The target is a MoaD/ThiS family protein from Methanogenium.

Target sequence: MKITIRSFARFREIFGEARTIETTGDAKPKNVLYSLCEDEGCTELLFVPDGTLHPHITVMLNGKRLSARETEETTLTAGDVLVIYPPVSGG

Starting antibody Fv, numbered sequentially along each chain: VH: EVQLVESGPGLVKPSETLSLTCTVSRFSISYAGWTWIRQPPGKGLEWIGGINPFGKTHYSSWAKSRVTISVDTSKNQFSLKLSSVTAADTAVYYCARRQLDLITLVYYIDLWGQGTLVTVSS VL: DIQMTQSPSSLSASVGDRVTITCQSIKSSRFHFSGWYQQKPGKAPKLLIYEASILYSGVPSRFSGSGSGTDFTLTISSLQPEDFATYYCAGFYIRKGIWTFGQGTKVEIK

Predicted starting complex, target first:
């Protein structure tokens, strides 16, 4: 299935403004983002070593902000849009 | 205070493998990135490669085919192996701690070992 | 490959002089400035400034950094005898954390 990842602020410089990726039908937001970071060589920018997202990163799914638990438990569907923001520092 | 100490043979024969270990004290190696930098006599600093907290390694373009960096968390150490050495590999080798500012997404190297001279000579 | 170019490669100055060292990086959205390092003869480098302008803990206030984009400057407002050293700028590719150093600027005190 295909989903869209939109990246803002410094993440836009890393991942581009928007990209469509192919993923499995049981994909979770955290796993999709981890796989993207592994492909781009930048896992440390989004994740702590225990495999969780950095606490100040914002993830939205179709306009709804997800909690850390929701990034692990929500099943993505075709056409979903994930949005990521880095921690805010005004830049 | 956090300390980094390089150890290993100071003399390596041509074509053999240079092997160094960095021992980290008073800081868990799992919480930062770690890197090796070298400096040939009378020359500038040359980044060799590093390892991140996830165990992923990245190397300079010249190093990719000859270098392995690894971590031993049980000993709080990380290592450098550089194969097929020549006289051009004679340098002071530094290990260093590489940090990431999570707000600005800027990497910086904040702590360095004292360095160890490795001479490649027959 | 050369990703950062420092100017000048060497300089001589008197105690009390204002010293300026520049670093020019390649123009790429993926390449970012990390900071400035000082290396005294026979010693390991140490961090002076990171993120272009942030003074590292314990570094004297006579050191300052500025710049953005591709052009960065290290300034020593009043050169001291202990500032005899070689200075390096450094940068990295945001993906993978691949690093490079400038070629260095040797500061000699007359």
């Amino acid at each position: 299935m295909k989903i869209t990842i939109r990246s803002f602020a410094r993440f836009r410089e890393i991942f581009g403004e928007a990209r469509t990726i192919e993923t499995t039908g049981d994909a979770k937001p955290k796993n999709v983002l981890y796989s993207l970071c592994e492909d781009e060589g930048c896992t440390e920018l989004l994740f702590v070593p225990d495999g969780t997202l950095h606490p100040h990163i914002t993830v939205m799914l179709n306009g709804k902000r997800l909690s850390a638990r929701e990034t692990e438990e929500t099943t993505l569907t075709a056409g979903d849009v994930l949005v990521i923001y880095p921690p805010v520092s005004g830049g | 205070e956090v300390q980094l100490v390089e150890s290993g043979p100071g003399l390596v024969k041509p074509s053999e493998t240079l092997s160094l270990t960095c021992t980290v004290s008073r800081f868990s190696i799992s919480y930062a990135g770690w890197t090796w930098i070298r400096q040939p006599p009378g020359k500038g600093l040359e980044w060799i490669g590093g390892i991140n907290p996830f165990g992923k390694t990245h190397y300079s373009s010249w190093a990719k085919s000859r270098v392995t960096i690894s971590v031993d968390t049980s000993k709080n150490q990380f290592s450098l192996k550089l194969s097929s050495v020549t006289a051009a590999d004679t340098a002071v080798y530094y290990c260093a701690r590489r940090q990431l500012d999570l707000i600005t997404l800027v990497y910086y190297i904040d702590l360095w070992g004292q360095g160890t001279l490795v001479t490649v000579s027959s | 490959d050369i990703q950062m170019t420092q100017s000048p490669s060497s300089l001589s100055a008197s105690v009390g002089d204002r010293v300026t060292i520049t670093c020019q990086s390649i123009k790429s959205s993926r390449f970012h400035f990390s900071g400035w390092y000082q290396q005294k003869p026979g010693k390991a480098p140490k961090l002076l400034i990171y993120e272009a302008s942030i003074l590292y803990s314990g570094v004297p206030s006579r050191f300052s950094g500025s710049g953005s984009g591709t052009d960065f400057t290290l300034t020593i407002s009043s050169l001291q005898p202990e500032d005899f050293a070689t200075y390096y700028c450094a940068g990295f590719y945001i993906r993978k954390g691949i690093w490079t150093f400038g070629q260095g600027t040797k500061v000699e005190i007359k």

All structures and binding effects here are inferred by computation, not observed.

## Variant 1

Does heavy-chain Leu105Gln + light-chain Ser29Thr affect predicted binding to the target?

Result: It doesn't appear to, so the starting Fv remains the working design. In CDR-H3, Gln105 keeps leucine's packing against target Arg10 and Phe11, adding contact with target Leu45 and a backbone hydrogen bond to Arg10, with no net benefit. Position 29 in CDR-L1 only grazes target Glu13 either way.

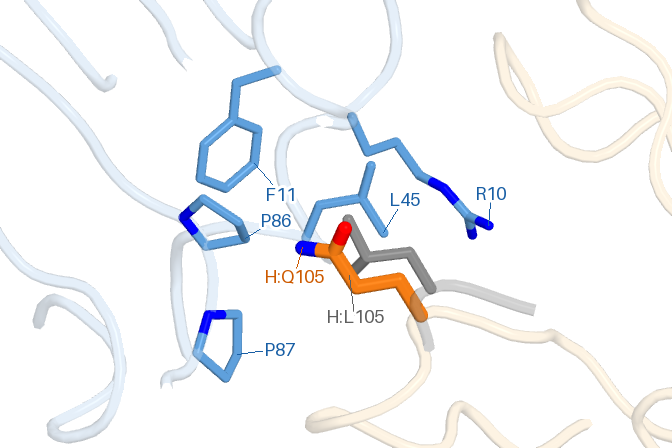
Heavy-chain Leu105Gln near target Arg10, Phe11 and Leu45, with the old side chain gray, the new one orange and target residues blue. Only one of the repeated predictions is pictured each time, with dashes for its possible hydrogen bonds; the description keeps to bonds found in a majority of the models.

## Variant 2

Is predicted binding lower or higher after heavy-chain Ser30Thr + Ile103Phe?

Result: Neither, and the pair is set aside. Position 30 in CDR-H1 still just brushes target Pro49. In CDR-H3, the larger Phe103 extends isoleucine's contact with target Ser89 to Pro87 and Val88, but covering more of the target's tail brings no evident gain.

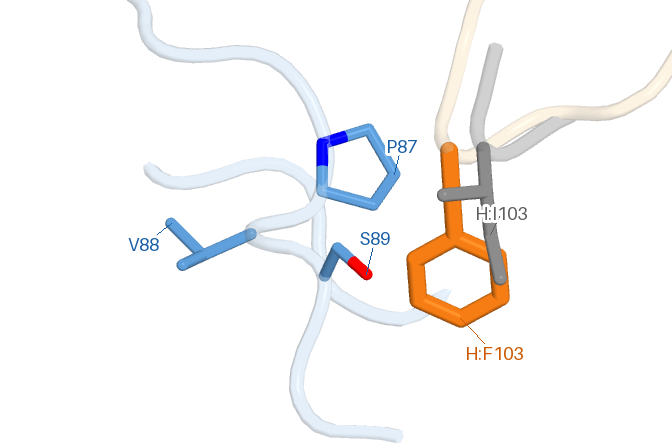
Heavy-chain Ile103Phe beside target Pro87, Val88 and Ser89.

## Variant 3

True or false: heavy-chain Phe54Tyr + light-chain Ile94Val strengthens predicted binding.

Result: False; it gets far weaker, and both are dropped. Phe54 in CDR-H2 normally nestles against target Thr43, Glu44, Phe47, Val48 and Pro49, while Ile94 in CDR-L3 meets target Ile14 and Leu45. The variant cannot be placed reliably on the target, so its contacts cannot show whether the added hydroxyl or the shortened side chain is responsible.

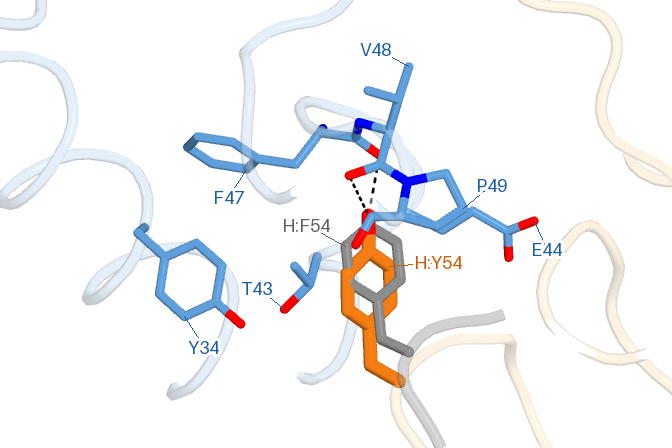
Heavy-chain Phe54Tyr with target Thr43, Glu44, Phe47, Val48 and Pro49.

## Variant 4

Is complex formation predicted to be favoured or disfavoured by heavy-chain Pro53Phe + Leu100Tyr?

Result: Disfavoured, so neither is kept. In CDR-H2, Phe53 retains proline's contacts with target Glu44 and Pro49, adding Val48 and a backbone hydrogen bond to Glu44. In CDR-H3, Tyr100 keeps target Leu45 but loses Glu44. Light-chain Lys96 also loses its backbone bond to target Gly41, suggesting that the bulky rings shift the fit.

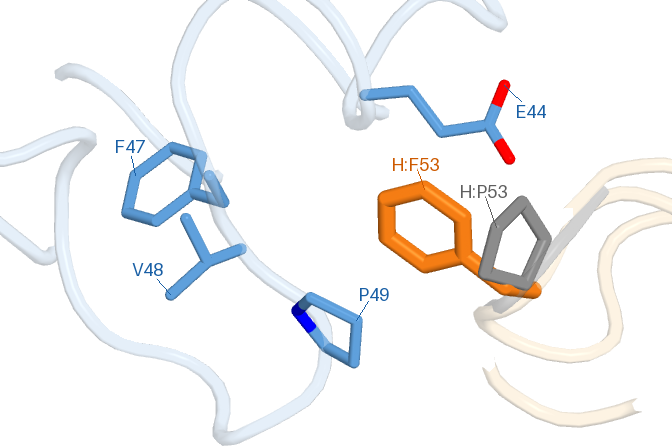
Heavy-chain Pro53Phe near target Glu44, Val48 and Pro49.

## Variant 5

Does heavy-chain Leu102Ile + light-chain His32Phe bring stronger predicted binding than the working design has?

Result: Yes, and this becomes the working design. In CDR-L1, His32 hardly reaches target Arg10 and Glu13, whereas Phe32 packs against both, plausibly using their nonpolar stems. Light-chain Arg30 gains a hydrogen bond to the target Ile14 backbone. In CDR-H3, Ile102 touches target His54 more lightly than leucine does. The contacts point toward Phe32, but neither substitution is tested alone.

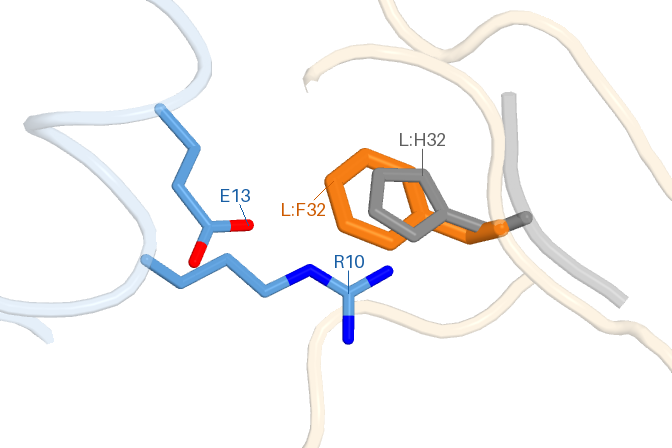
Light-chain His32Phe beside target Arg10 and Glu13.

## Variant 6

Is heavy-chain Pro53Ala + light-chain Ser29Ile expected to make the binder stickier?

Result: No, less sticky, and the pair is discarded. Ala53 trades proline's packing on target Glu44 for a backbone hydrogen bond, and Ile29 loses serine's faint contact with target Glu13. Heavy-chain Thr104 also loses its backbone bond to target Arg10. Removing proline may loosen CDR-H2.

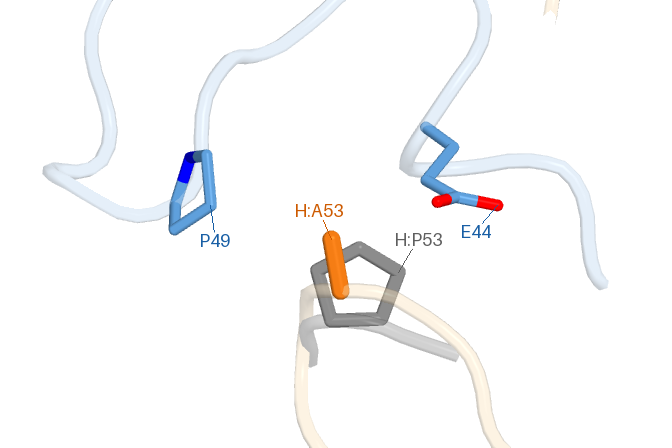
Heavy-chain Pro53Ala near target Glu44 and Pro49.

## Variant 7

Does light-chain Arg30His affect predicted binding?

Result: Apparently not, and Arg30 stays. This CDR-L1 position hydrogen-bonds to the target backbone either way, at Ile14 with arginine and Glu13 with histidine. Light-chain Arg95 picks up the bond to Ile14, so the exchange may simply balance out.

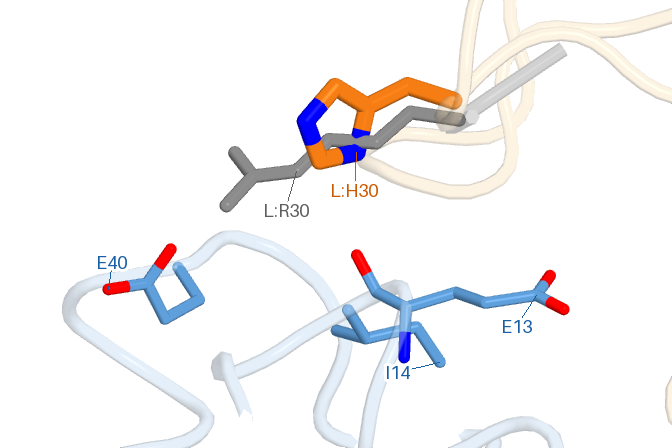
Light-chain Arg30His near target Glu13, Ile14 and Glu40.

## Variant 8

Is predicted binding lower or higher after heavy-chain Phe54Trp?

Result: Lower, so Phe54 stays. Tryptophan touches the same target residues, but heavy-chain Leu105 loses target Leu45 and light-chain Phe32 loses target Glu13. The larger ring may fit only by displacing the rest of the binder.

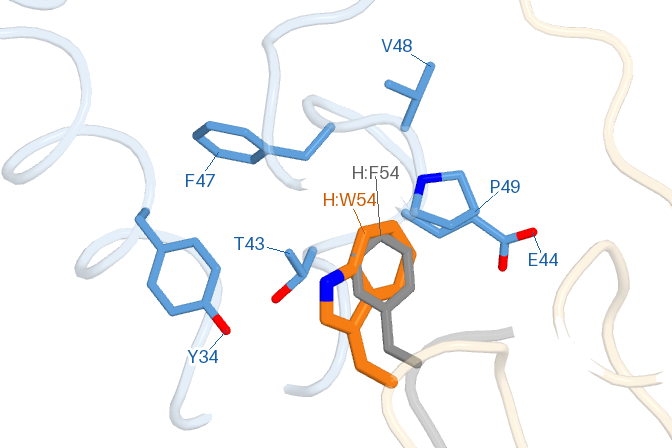
Heavy-chain Phe54Trp with target Thr43, Glu44, Phe47, Val48 and Pro49.

## Variant 9

True or false: light-chain Arg95Lys strengthens predicted binding.

Result: True, and Lys95 joins the working design. In CDR-L3, arginine forms a salt bridge and a hydrogen bond with target Glu40, while lysine merely packs against it. Elsewhere, light-chain Phe32 gains target Ile14 and light-chain Glu51 forms a salt bridge with target Arg10, although light-chain Ile94 loses target Leu45. The slimmer cation may let neighbouring loops settle better.

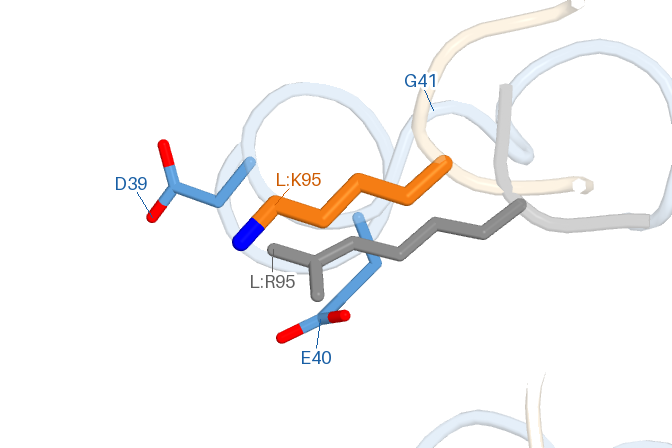
Light-chain Arg95Lys near target Asp39, Glu40 and Gly41.

## Variant 10

Is complex formation predicted to be favoured or disfavoured by heavy-chain Phe54Tyr alone?

Result: Strongly disfavoured, and it is not kept. Tyrosine hydrogen-bonds to the backbone of target Phe47 and Val48 but no longer packs against Phe47. Burying a hydroxyl here may cost more in lost water and close packing than those bonds repay.

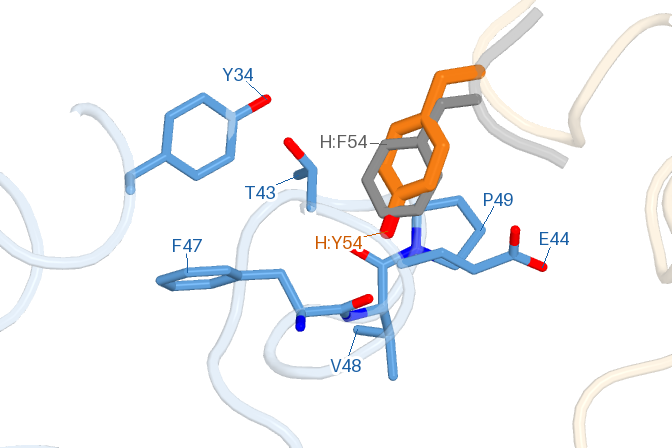
Heavy-chain Phe54Tyr beside target Phe47, Val48 and Pro49.

## Variant 11

Does heavy-chain Leu100Ile + light-chain Phe32His bring stronger predicted binding than the working design has?

Result: No, it weakens, and both are dropped. Ile100 preserves leucine's contacts with target Glu44 and Leu45. His32 replaces packing across target Arg10, Glu13 and Ile14 with a hydrogen bond to Arg10. The lost nonpolar coverage is the likelier cause, though isoleucine's branching could contribute.

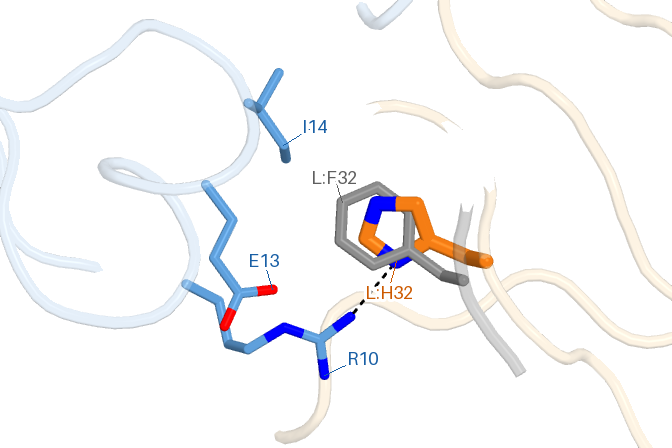
Light-chain Phe32His near target Arg10, Glu13 and Ile14.

## Variant 12

Is heavy-chain Pro53Met + light-chain Phe32Leu expected to make the binder stickier?

Result: No, less sticky, so the working design stands. Met53 adds a backbone hydrogen bond to target Glu44 and contact with Pro49. Leu32 reaches only target Arg10, and light-chain Arg30 loses its bonds to target Ile14 and Glu40. Leucine may lack the breadth of a ring, though losing proline could also matter.

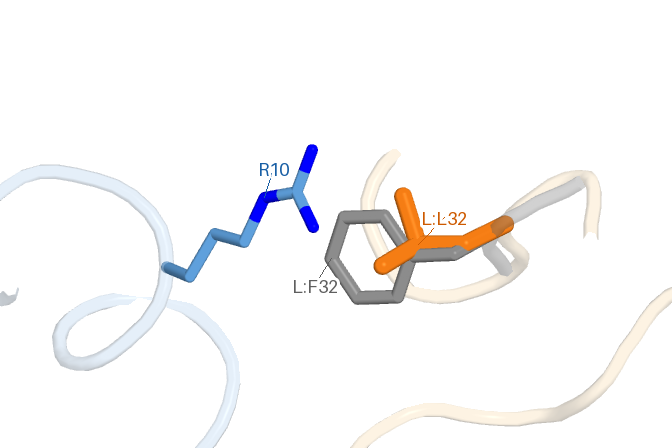
Light-chain Phe32Leu beside target Arg10, with the old binder overlaid on the new pose.

## Variant 13

Does heavy-chain Leu100Val + light-chain Lys95Arg affect predicted binding?

Result: It seems to: binding weakens, and neither is kept. The shorter Val100 scarcely reaches target Glu44 and Leu45, where leucine packs. Arg95 adds hydrogen bonds to the backbone of target Asp39 and Glu40, yet it reverses a substitution that helped on its own. Both changes may contribute.

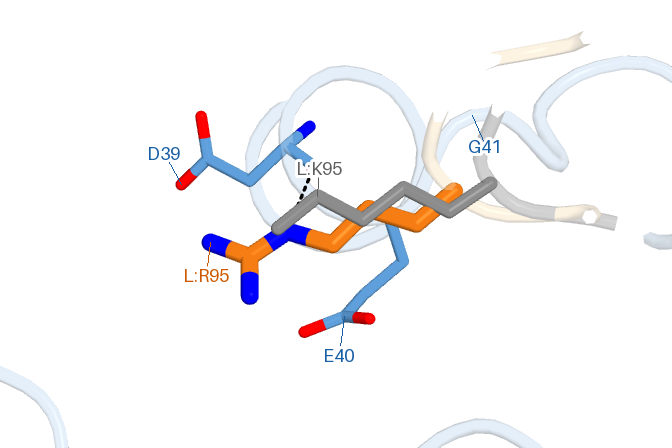
Light-chain Lys95Arg near target Asp39, Glu40 and Gly41.

## Variant 14

Is predicted binding lower or higher after light-chain Arg30His + Phe92Tyr?

Result: Higher, and both enter the working design. His30 keeps the hydrogen bond to the target Ile14 backbone, adds packing there, and replaces arginine's salt bridge to target Glu40 with a hydrogen bond. It also removes a positive charge near target Arg19. In CDR-L3, Tyr92 grazes target Arg10, where phenylalanine has no consistent contact. Light-chain Ile94 regains target Leu45, while light-chain Glu51 loses its salt bridge. Since Arg30His alone was neutral earlier, the gain may depend on Tyr92 or Lys95.

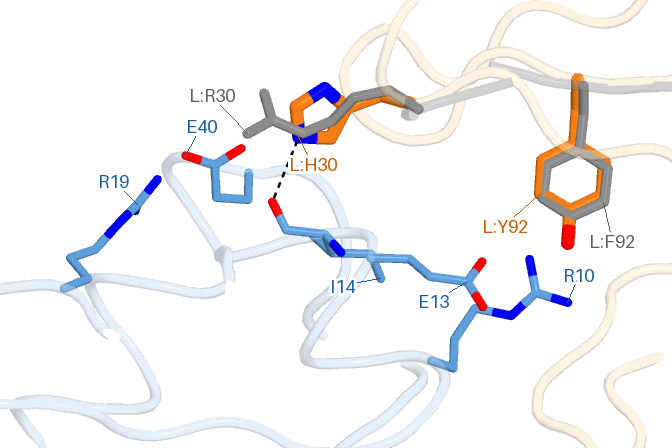
Light-chain Arg30His + Phe92Tyr with target Arg10, Ile14, Arg19 and Glu40.

## Variant 15

True or false: heavy-chain Arg98Lys + Tyr107Gln strengthens predicted binding.

Result: False; it gets far weaker, and the pair is discarded. In CDR-H3, Arg98 forms a salt bridge with target Glu44, while Tyr107 hydrogen-bonds to it and packs against target Leu45. Lys98 hardly reaches Glu44, and Gln107 makes no lasting contact. Stripping the carboxylate of both partners probably explains the drop, though their shares are unknown.

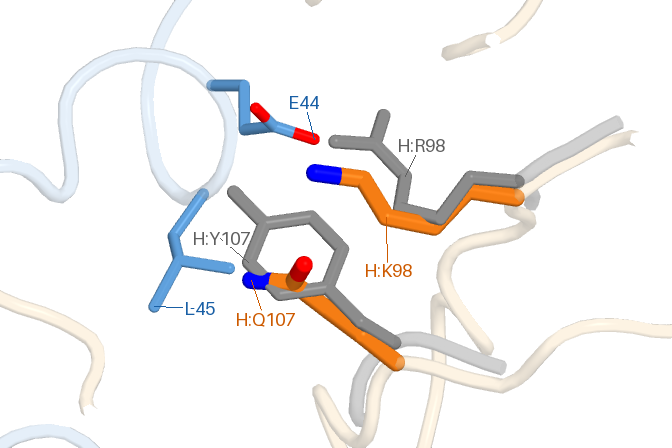
Heavy-chain Arg98Lys + Tyr107Gln beside target Glu44 and Leu45.

## Variant 16

With light-chain His30 and Tyr92 in place, is complex formation predicted to be favoured or disfavoured by heavy-chain Phe54Tyr?

Result: Strongly disfavoured, so Phe54 stays. Tyrosine again gives up packing against target Phe47 and hydrogen-bonds to the backbone of Phe47 and Val48. The repeat suggests that the hydroxyl is a poor local fit.

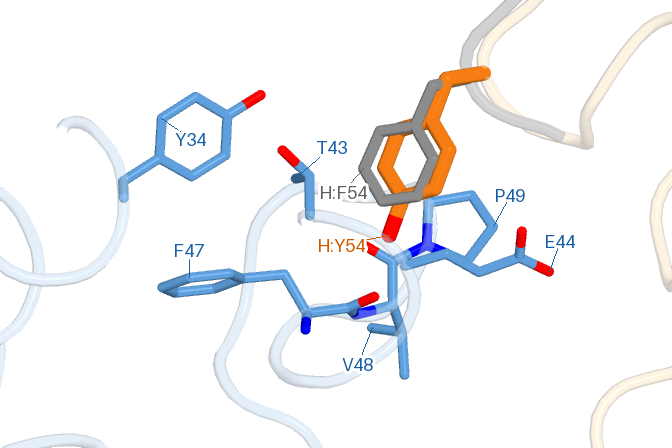
Heavy-chain Phe54Tyr near target Thr43, Phe47 and Val48.

## Variant 17

Does heavy-chain Pro53Gln + Phe54Asp bring stronger predicted binding than the working design has?

Result: No, it weakens, and both are dropped. Gln53 trades packing on target Glu44 for a backbone hydrogen bond and contact with Pro49. Asp54, short and negative near an acidic stretch of the target, holds none of phenylalanine's contacts. A new salt bridge between heavy-chain Lys56 and target Glu38 apparently cannot compensate.

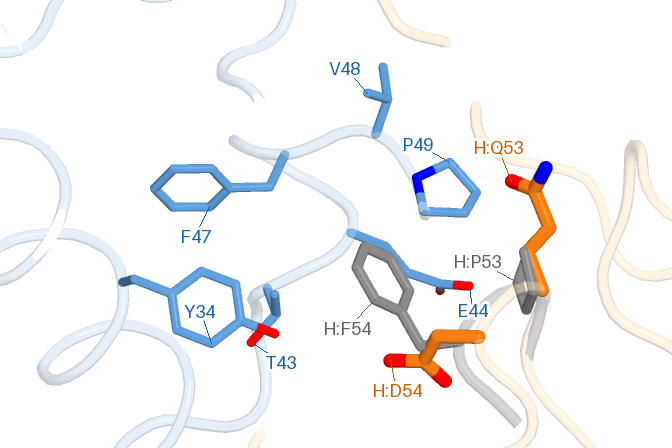
Heavy-chain Pro53Gln + Phe54Asp with target Glu44, Phe47, Val48 and Pro49.

## Variant 18

Is heavy-chain Phe54Thr expected to make the binder stickier?

Result: No, less sticky, and Phe54 stays. Threonine only brushes target Pro49, and light-chain Ile94 loses target Ile14. It seems too small to cover the site. Why tyrosine costs more than removing the ring is not clear from the contacts.

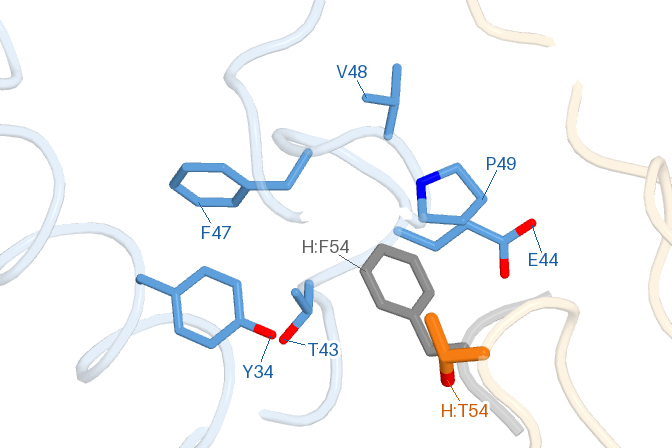
Heavy-chain Phe54Thr near target Phe47, Val48 and Pro49.

## The resulting design

The best design is variant 14, carrying heavy-chain Leu102Ile and light-chain Arg30His + His32Phe + Phe92Tyr + Arg95Lys. It is predicted to bind far better than the starting Fv, with a confidently modelled interface.

Final sequence: VH: EVQLVESGPGLVKPSETLSLTCTVSRFSISYAGWTWIRQPPGKGLEWIGGINPFGKTHYSSWAKSRVTISVDTSKNQFSLKLSSVTAADTAVYYCARRQLDIITLVYYIDLWGQGTLVTVSS VL: DIQMTQSPSSLSASVGDRVTITCQSIKSSHFFFSGWYQQKPGKAPKLLIYEASILYSGVPSRFSGSGSGTDFTLTISSLQPEDFATYYCAGYYIKKGIWTFGQGTKVEIK

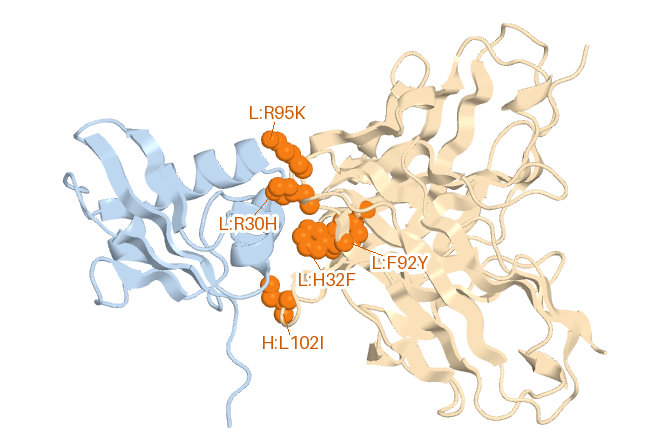
The whole final complex, with the target pale blue, the binder pale orange and side chains that differ from the start as orange spheres.

## What this target wants

On the heavy chain, the predictions favour phenylalanine at 54, against target Thr43, Glu44 and Phe47 to Pro49. Target Glu44 is best served by the long cation of Arg98 together with the hydroxyl of Tyr107. Leu100 supplies nonpolar reach to target Glu44 and Leu45, while Leu105 covers target Arg10, Phe11 and Leu45. Pro53 is worth keeping, although its replacements all come paired with other substitutions.

On the light chain, they favour a nonpolar ring at 32 across target Arg10, Glu13 and Ile14, and lysine over arginine at 95 beside target Glu40. Ile94 provides hydrophobic contact with target Ile14, Cys42 and Leu45. His30, bonding to target Ile14 and Glu40, is favoured in combination with Tyr92.

The predictions argue against a larger, smaller or polar side chain at heavy-chain 54, tyrosine above all, and against removing both partners of target Glu44. They also disfavour trading close packing for extra hydrogen bonds, which repeatedly appear in variants expected to bind more weakly.